# Designing an antibody Fv against a WYL domain-containing protein

The target is a WYL domain-containing protein from Burkholderiales: MRRRKHIKLRLQYSDAQDQPSERTVRPLGCFYWGKVWTLVAWCEARHAFRSFRIDRMVEVQAVEGAGGAFRDEPGKTLADFLRSVLPIDEQARFLPYFE

The starting Fv, numbered sequentially along each chain, is: VH: EVQLVQSGPELKKPGASVKVSCKASGYNLTKLVLNWVRQAPGQGLEWMGWIKFKKGKKTYADDFKGRFVFSLDTSVSTAYLQISSLKAEDTAVYYCERQFFNRNWGQGTLVTVSS VL: DIQVTQSPSSLSASVGDRVTITCITSTDLVTELNWYQQKPGKVPKLLISGASILQPGVPSRFSGSGSGTDFTLTISSLQPEDVATYYCLQYYDYIKTFGQGTKVEIK

Predicted starting complex, target first:
Amino acid sequence: MRRRKHIKLRLQYSDAQDQPSERTVRPLGCFYWGKVWTLVAWCEARHAFRSFRIDRMVEVQAVEGAGGAFRDEPGKTLADFLRSVLPIDEQARFLPYFE
Amino acid sequence: EVQLVQSGPELKKPGASVKVSCKASGYNLTKLVLNWVRQAPGQGLEWMGWIKFKKGKKTYADDFKGRFVFSLDTSVSTAYLQISSLKAEDTAVYYCERQFFNRNWGQGTLVTVSS
Amino acid sequence: DIQVTQSPSSLSASVGDRVTITCITSTDLVTELNWYQQKPGKVPKLLISGASILQPGVPSRFSGSGSGTDFTLTISSLQPEDVATYYCLQYYDYIKTFGQGTKVEIK
Repeated sequence: MRRRKHIKLRLQYSDAQDQPSERTVRPLGCFYWGKVWTLVAWCEARHAFRSFRIDRMVEVQAVEGAGGAFRDEPGKTLADFLRSVLPIDEQARFLPYFE
Repeated sequence: EVQLVQSGPELKKPGASVKVSCKASGYNLTKLVLNWVRQAPGQGLEWMGWIKFKKGKKTYADDFKGRFVFSLDTSVSTAYLQISSLKAEDTAVYYCERQFFNRNWGQGTLVTVSS
Repeated sequence: DIQVTQSPSSLSASVGDRVTITCITSTDLVTELNWYQQKPGKVPKLLISGASILQPGVPSRFSGSGSGTDFTLTISSLQPEDVATYYCLQYYDYIKTFGQGTKVEIK
């Protein structure tokens, strides 16, 4: 299995009100929530984790050139996201798969 | 490659109307969002708003709500800027510009409003 | 709406000088700021996207930096072909705002 790339993404996103936006994000992982897939990412613009519905991504582009690569940064990782949203009793179950 | 080709210069009298066109090629139009940008002579760039080719949803900057109307003819891959009740202060170069990623610009359309 | 204040409005510098242009925003932006160069009679050209990402074909003497509300375009060694007006653009959400522009001239 190949290692995941650490490349930022530029998203052309259309929200629930059909408003277009552009985001530059650090993609962390994809999750299934019943009937929809979401991308969990660290959103550079918001200094926060954000979930983006994959069916609302109009276009996705890797950020090429200088500044497109990123490394895992403490406080901005998938494990950090999971710690922030999972109940403590579920963290032991799921975090070992993501650390 | 995305290309945006605009209609030629216009000379109008106050009170008339003008319709500037912007024809897009080289991109999936259902993903295209175009900005309209104004630049009066010797002045800076002003963002006027955007229009999505898919479904025609649009937004205007506050200063451009009223006499300025964005529209589409998707059968010819073309966006339009219509300005009604032209005033001398509408004299400017009007650009269309692709909103996301690669920042493709039309060549600009000079509209001159003179008595 | 997000306000953008660009400074200075104009500057004059010698070939080889370091030139710095600043945009300050009313809202905390991390990366949603572009820099454009417009030479007289030409359409604007994107230099820097996402505050700091240099576009292909742009000379390495151009750089962008900043986050939050303070953003800077730097020309490390001004060249004659850099005479132009420079604009920042915030695109944080669906409303866009250009800075007022900075005219750069050679002494």

All structures and outcomes here are computed predictions, and none has been measured.

## CDR-H3 and the neighbouring loops

Does predicted binding get worse or better with heavy-chain F101L and light-chain S49T? Most likely neither. Heavy-chain F101 lies against target R10, L11, Q12, E59 and Q61, and the smaller leucine keeps only Q61. However, heavy-chain F100 takes over contact with target R10 and L11, and light-chain T49, in the framework, hydrogen-bonds to that arginine. Gains and losses may cancel, and the starting Fv remains the working design.

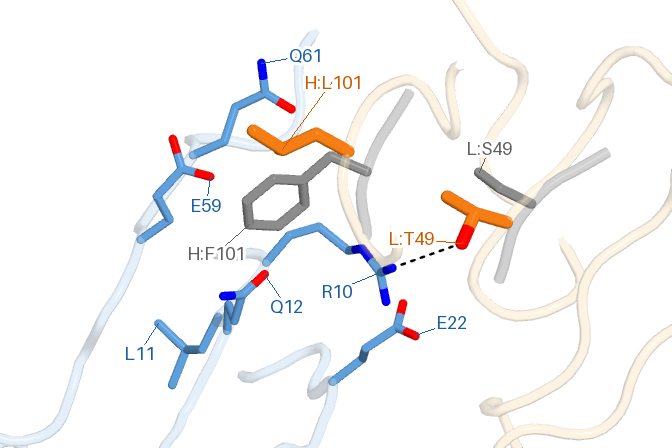
Heavy-chain F101L and light-chain S49T near target R10, Q12 and Q61, with old side chains gray, new ones orange and target residues blue. Each close-up shows one of several predicted models, with close polar atoms joined by dashes; the text counts only contacts that most of the models share.

Do heavy-chain Q99F and light-chain T31D give better predicted affinity than the working design has? No, about equal, so neither is kept. The phenylalanine rests on target P20 and S21, where glutamine hardly reaches the surface, but heavy-chain F101 loses target Q12. Light-chain D31, in CDR-L1, only grazes target T24 and finds no charged partner.

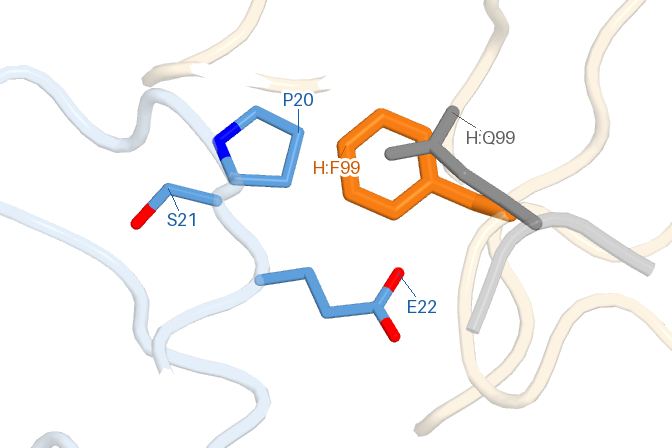
Heavy-chain Q99F beside target P20, S21 and E22.

A colleague expects heavy-chain Y27H and K52N with light-chain D28E to weaken binding; does the prediction agree? Yes, by a wide margin, and the candidate is dropped with no reliable pose. Heavy-chain K52, in CDR-H2, hydrogen-bonds to target S14 and forms a salt bridge with target D18, which a short, neutral asparagine cannot replace. The other two positions make little contact, so the lysine is the likeliest loss, though it is not tested alone.

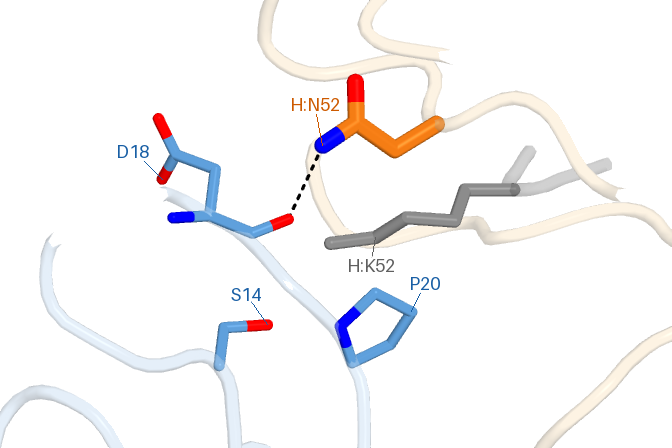
Heavy-chain K52N with target S14, D18 and P20.

Which way does predicted binding move with heavy-chain Q99F and light-chain Q55D? It improves, and this candidate becomes the working design. The new ring spans target P20, S21 and E22. In CDR-L2, light-chain D55 brings a negative charge to the edge of target R10, and light-chain S49 gains a hydrogen bond to that arginine. Since Q99F brought no gain alongside light-chain T31D, the aspartate at 55 may matter, alone or together with the ring.

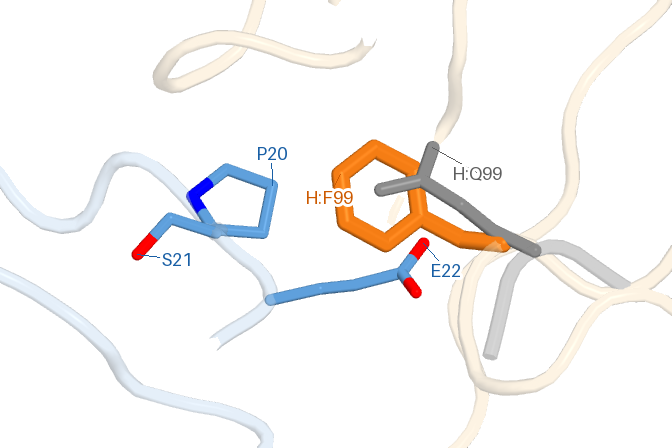
Heavy-chain Q99F alongside target P20, S21 and E22.

## The light-chain face and its heavy-chain partners

Is predicted affinity higher with heavy-chain R98N and light-chain Y92I? No, it is far lower, and no dependable pose emerges, so both edits are discarded. Light-chain Y92, in CDR-L3, lies against target R46, while heavy-chain R98, at the base of CDR-H3, only brushes target E59. Those modest contacts do not explain so large a drop. The arginine may also support its own loop.

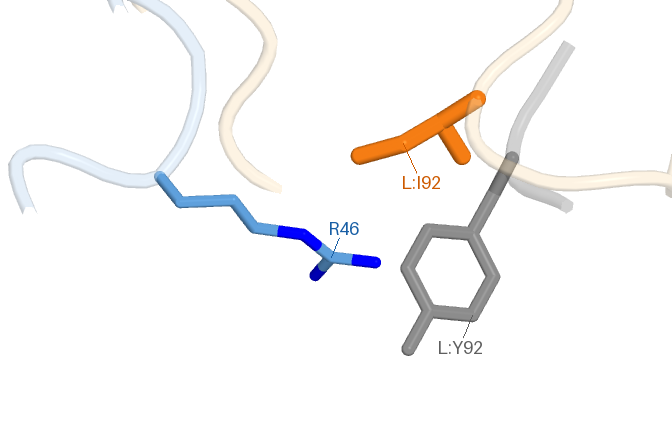
Light-chain Y92I next to target R46.

Is it true that light-chain I53E and Y91V are predicted to bind more poorly than the working design? Yes, much more poorly, and the candidate, which has no trustworthy pose, is set aside. Light-chain I53 sits against target T24 and V63, a largely nonpolar contact that glutamate would suit badly. Light-chain Y91 leans on target E22, which valine may be too short to reach. Either edit could be responsible.

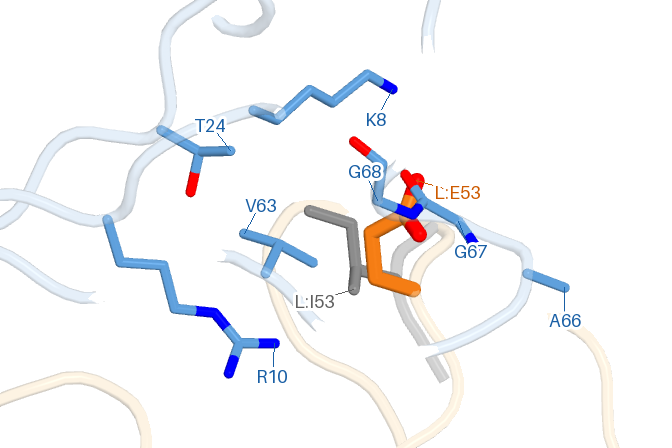
Light-chain I53E near target T24 and V63, with the variant laid onto the earlier design's pose.

Do light-chain T31N and D55Q make predicted binding worse or better? Worse, most likely, so the working design stands. Light-chain N31 gains a hydrogen bond to target R10, but light-chain S49 loses its own, and the restored glutamine at 55 makes no lasting contact. This fits a benefit from negative charge near target R10, although the asparagine could also contribute to the decline.

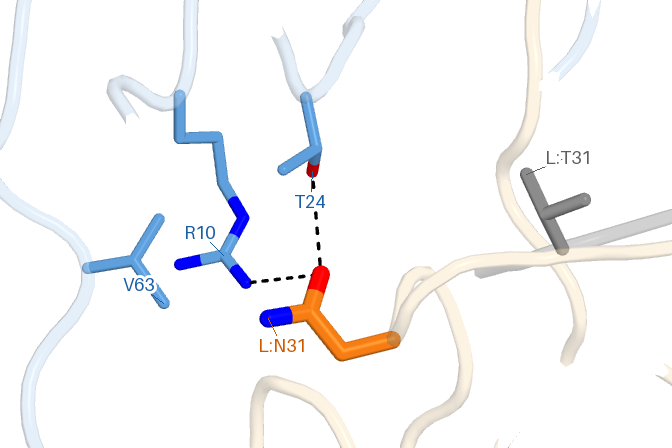
Light-chain T31N with target R10, T24 and V63, with the old binder laid onto the new pose.

Do heavy-chain Y27N and F99Y improve predicted affinity? No, it is poorer, and neither is adopted. Heavy-chain Y99 adds a hydrogen bond to the backbone of target P20 but gives up target S21. In CDR-H1, heavy-chain N27 loses the tyrosine's hydrogen bond to target E59, and nearby heavy-chain K31 lets go of target Q12 and E59. Loosening this loop plausibly outweighs the new bond.

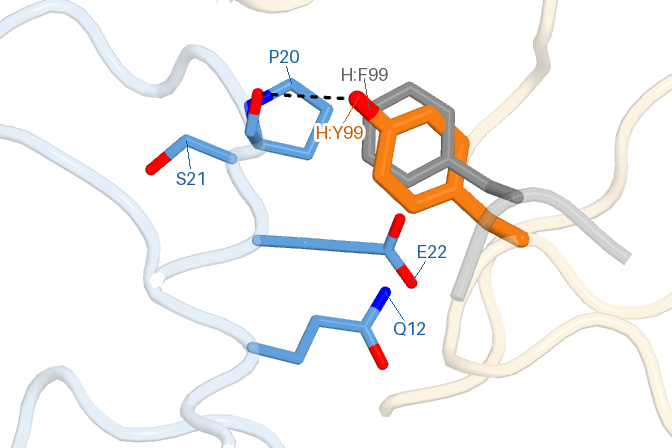
Heavy-chain F99Y among target Q12, P20, S21 and E22.

Suppose a colleague thinks light-chain T31D, L33F and Y91K will weaken binding; is that the prediction? No, modelled binding is stronger, and all three enter the working design. Light-chain K91 keeps the tyrosine's contact with target E22 and adds a salt bridge. Light-chain D31 pairs with target R23, R46 and R50, while light-chain F33 only skims target A45. Charge matching is the likely explanation, but T31D made no such bridges in its earlier candidate, so its value appears to depend on its surroundings.

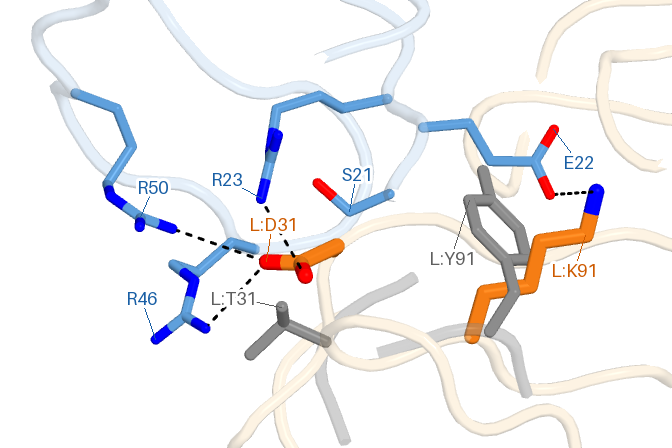
Light-chain T31D and Y91K with target E22, R23, R46 and R50, with the old binder laid onto the new pose.

What happens to predicted binding with light-chain L29I and Y94T? It gets far worse, and the edits are dropped. Light-chain Y94 covers target Q19 and P20, whereas threonine holds neither, and light-chain I29 loses the leucine's faint contact with target R46. The pose shifts, and heavy-chain F100 leaves target R10. The tyrosine may help set the docking angle, though branching at light-chain 29 could also disturb CDR-L1.

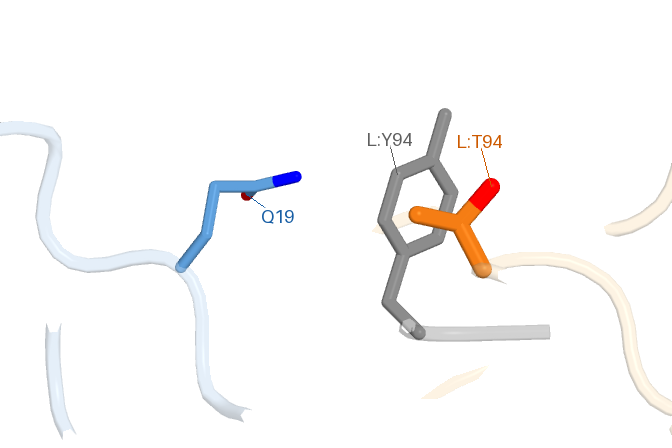
Light-chain Y94T beside target Q19, with the old binder laid onto the new pose.

## Around target R10, E22 and T24

Do heavy-chain F101W and light-chain K91W raise predicted affinity above the working design's? No, it falls sharply, so neither is retained. Light-chain W91 still touches target E22 but cannot form the lysine's salt bridge. Heavy-chain W101 stays against target R10 and reaches Q61, yet loses the backbone hydrogen bond to target E22. The binder changes position, perhaps because two bulky rings crowd the site as its charge pairing disappears.

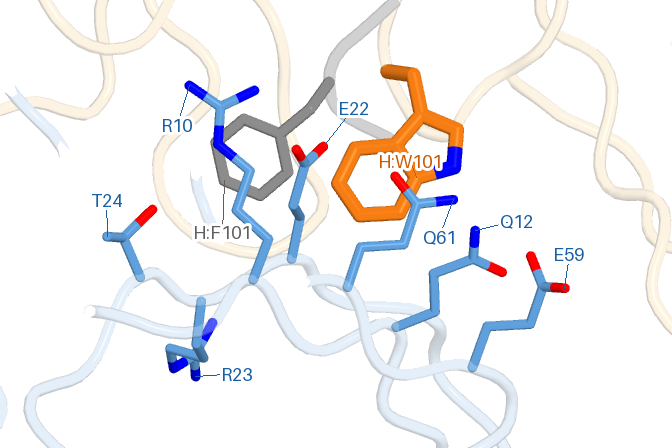
Heavy-chain F101W near target R10, E22 and Q61.

Is the candidate with light-chain I53V and Y92H predicted to bind more weakly, as a colleague suspects? No, it is expected to bind more strongly, and it becomes the working design. Light-chain V53 keeps target K8 and exchanges target G67 for T24 and E44. Light-chain S49 and the backbone of light-chain G50 both gain hydrogen bonds to target T24, suggesting that the smaller side chain lets CDR-L2 settle closer. Light-chain H92 has no persistent contact, and the tyrosine it replaces had little by this stage, but an indirect contribution remains possible.

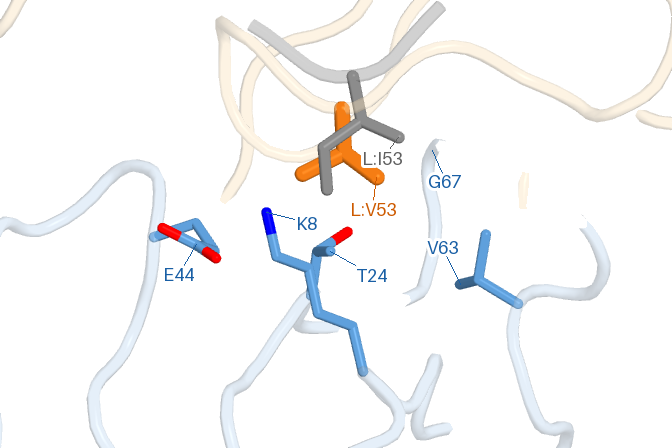
Light-chain I53V with target K8, T24, E44 and G67.

Is predicted binding worse or better with heavy-chain F100V and light-chain L29Y and S49Q? Far worse, and the working design is unchanged. Heavy-chain F100 spreads over target R10, L11, Q12, E59 and Q61, while valine reaches only target Q12 and E22. Light-chain Q49 keeps a hydrogen bond to target R10 but loses the one to T24, and light-chain Y29 scarcely meets target R46, where leucine sits snugly. Losing the broad ring is a plausible cause, but all three edits give something up.

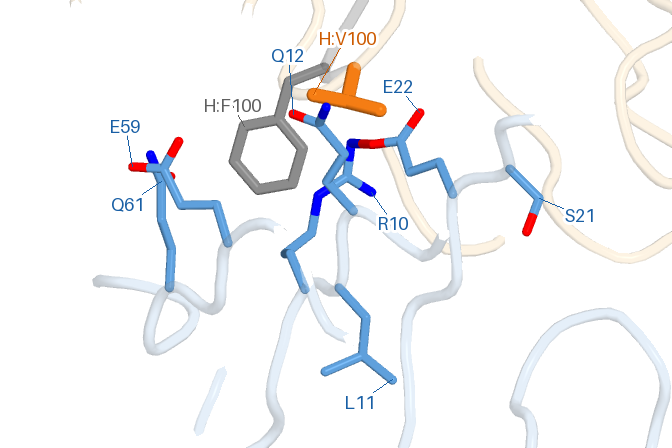
Heavy-chain F100V with target R10, L11, Q12, E22, E59 and Q61.

Does predicted affinity benefit from heavy-chain R103K and light-chain D93G? No, it is about equal, and the edits are not carried forward. Lysine, like arginine, leaves a positive charge close to target R10, so any repulsion probably persists. Light-chain 93 only grazes target P20 and S21 with either residue.

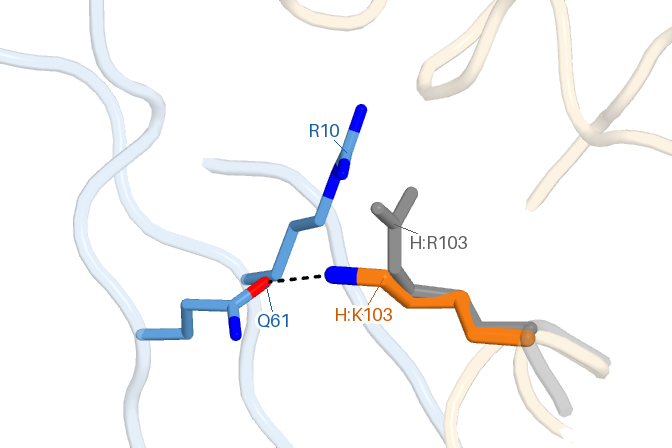
Heavy-chain R103K near target R10 and Q61.

A colleague expects poorer binding from heavy-chain R98N with light-chain D28W and E32H; does the prediction bear that out? Yes, it is far poorer, with no credible pose, and the candidate is rejected. Heavy-chain R98 now forms a salt bridge with target E59, which asparagine cannot keep. Light-chain E32 hydrogen-bonds to the side chain and backbone of target T24, a fit histidine may not reproduce, while light-chain D28 is peripheral. Both candidates carrying R98N lose their pose, which casts suspicion on that edit without isolating it.

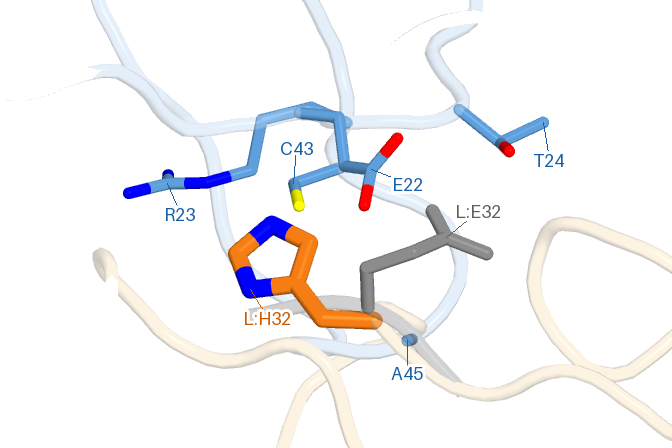
Light-chain E32H near target E22, R23 and T24, with the variant laid onto the earlier design's pose.

## What this target wants from a binder

The best design carries heavy-chain Q99F and light-chain T31D, L33F, I53V, Q55D, Y91K and Y92H. It has a confidently modelled interface and is predicted to bind far better than the starting Fv.

Its sequence is: VH: EVQLVQSGPELKKPGASVKVSCKASGYNLTKLVLNWVRQAPGQGLEWMGWIKFKKGKKTYADDFKGRFVFSLDTSVSTAYLQISSLKAEDTAVYYCERFFFNRNWGQGTLVTVSS VL: DIQVTQSPSSLSASVGDRVTITCITSTDLVDEFNWYQQKPGKVPKLLISGASVLDPGVPSRFSGSGSGTDFTLTISSLQPEDVATYYCLQKHDYIKTFGQGTKVEIK

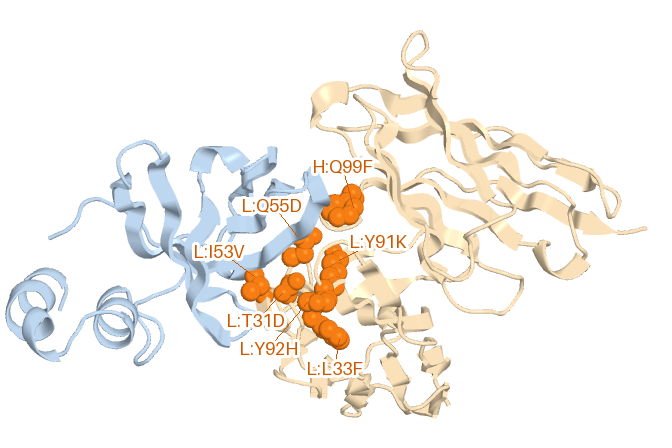
The final complex, with the target pale blue, the binder pale orange and side chains that differ from the start as orange spheres.

The predictions favor an aromatic centre. Phenylalanines at heavy-chain 99, 100 and 101 cover target R10 to Q12 and P20 to R23, flanked by light-chain Y94 on target Q19 and P20 and heavy-chain Y27 on target E59.

Around that centre they favor matched charges: heavy-chain K52 for target D18, heavy-chain R98 for target E59, and light-chain K91 and K96 for target E22. Aspartates suit light-chain 31, facing target R23 and R46, and light-chain 55, facing target R10. At target T24, the favored arrangement is a compact, nonpolar light-chain V53 with hydrogen bonds from light-chain E32, S49 and G50.

The predictions disfavor candidates that remove those positive charges, shrink the rings at heavy-chain 100 or light-chain 94, enlarge heavy-chain 101, or put an acid at light-chain 53. Because every candidate combines edits, these preferences are inferences about individual positions, and an added hydrogen bond is no guarantee of a better design.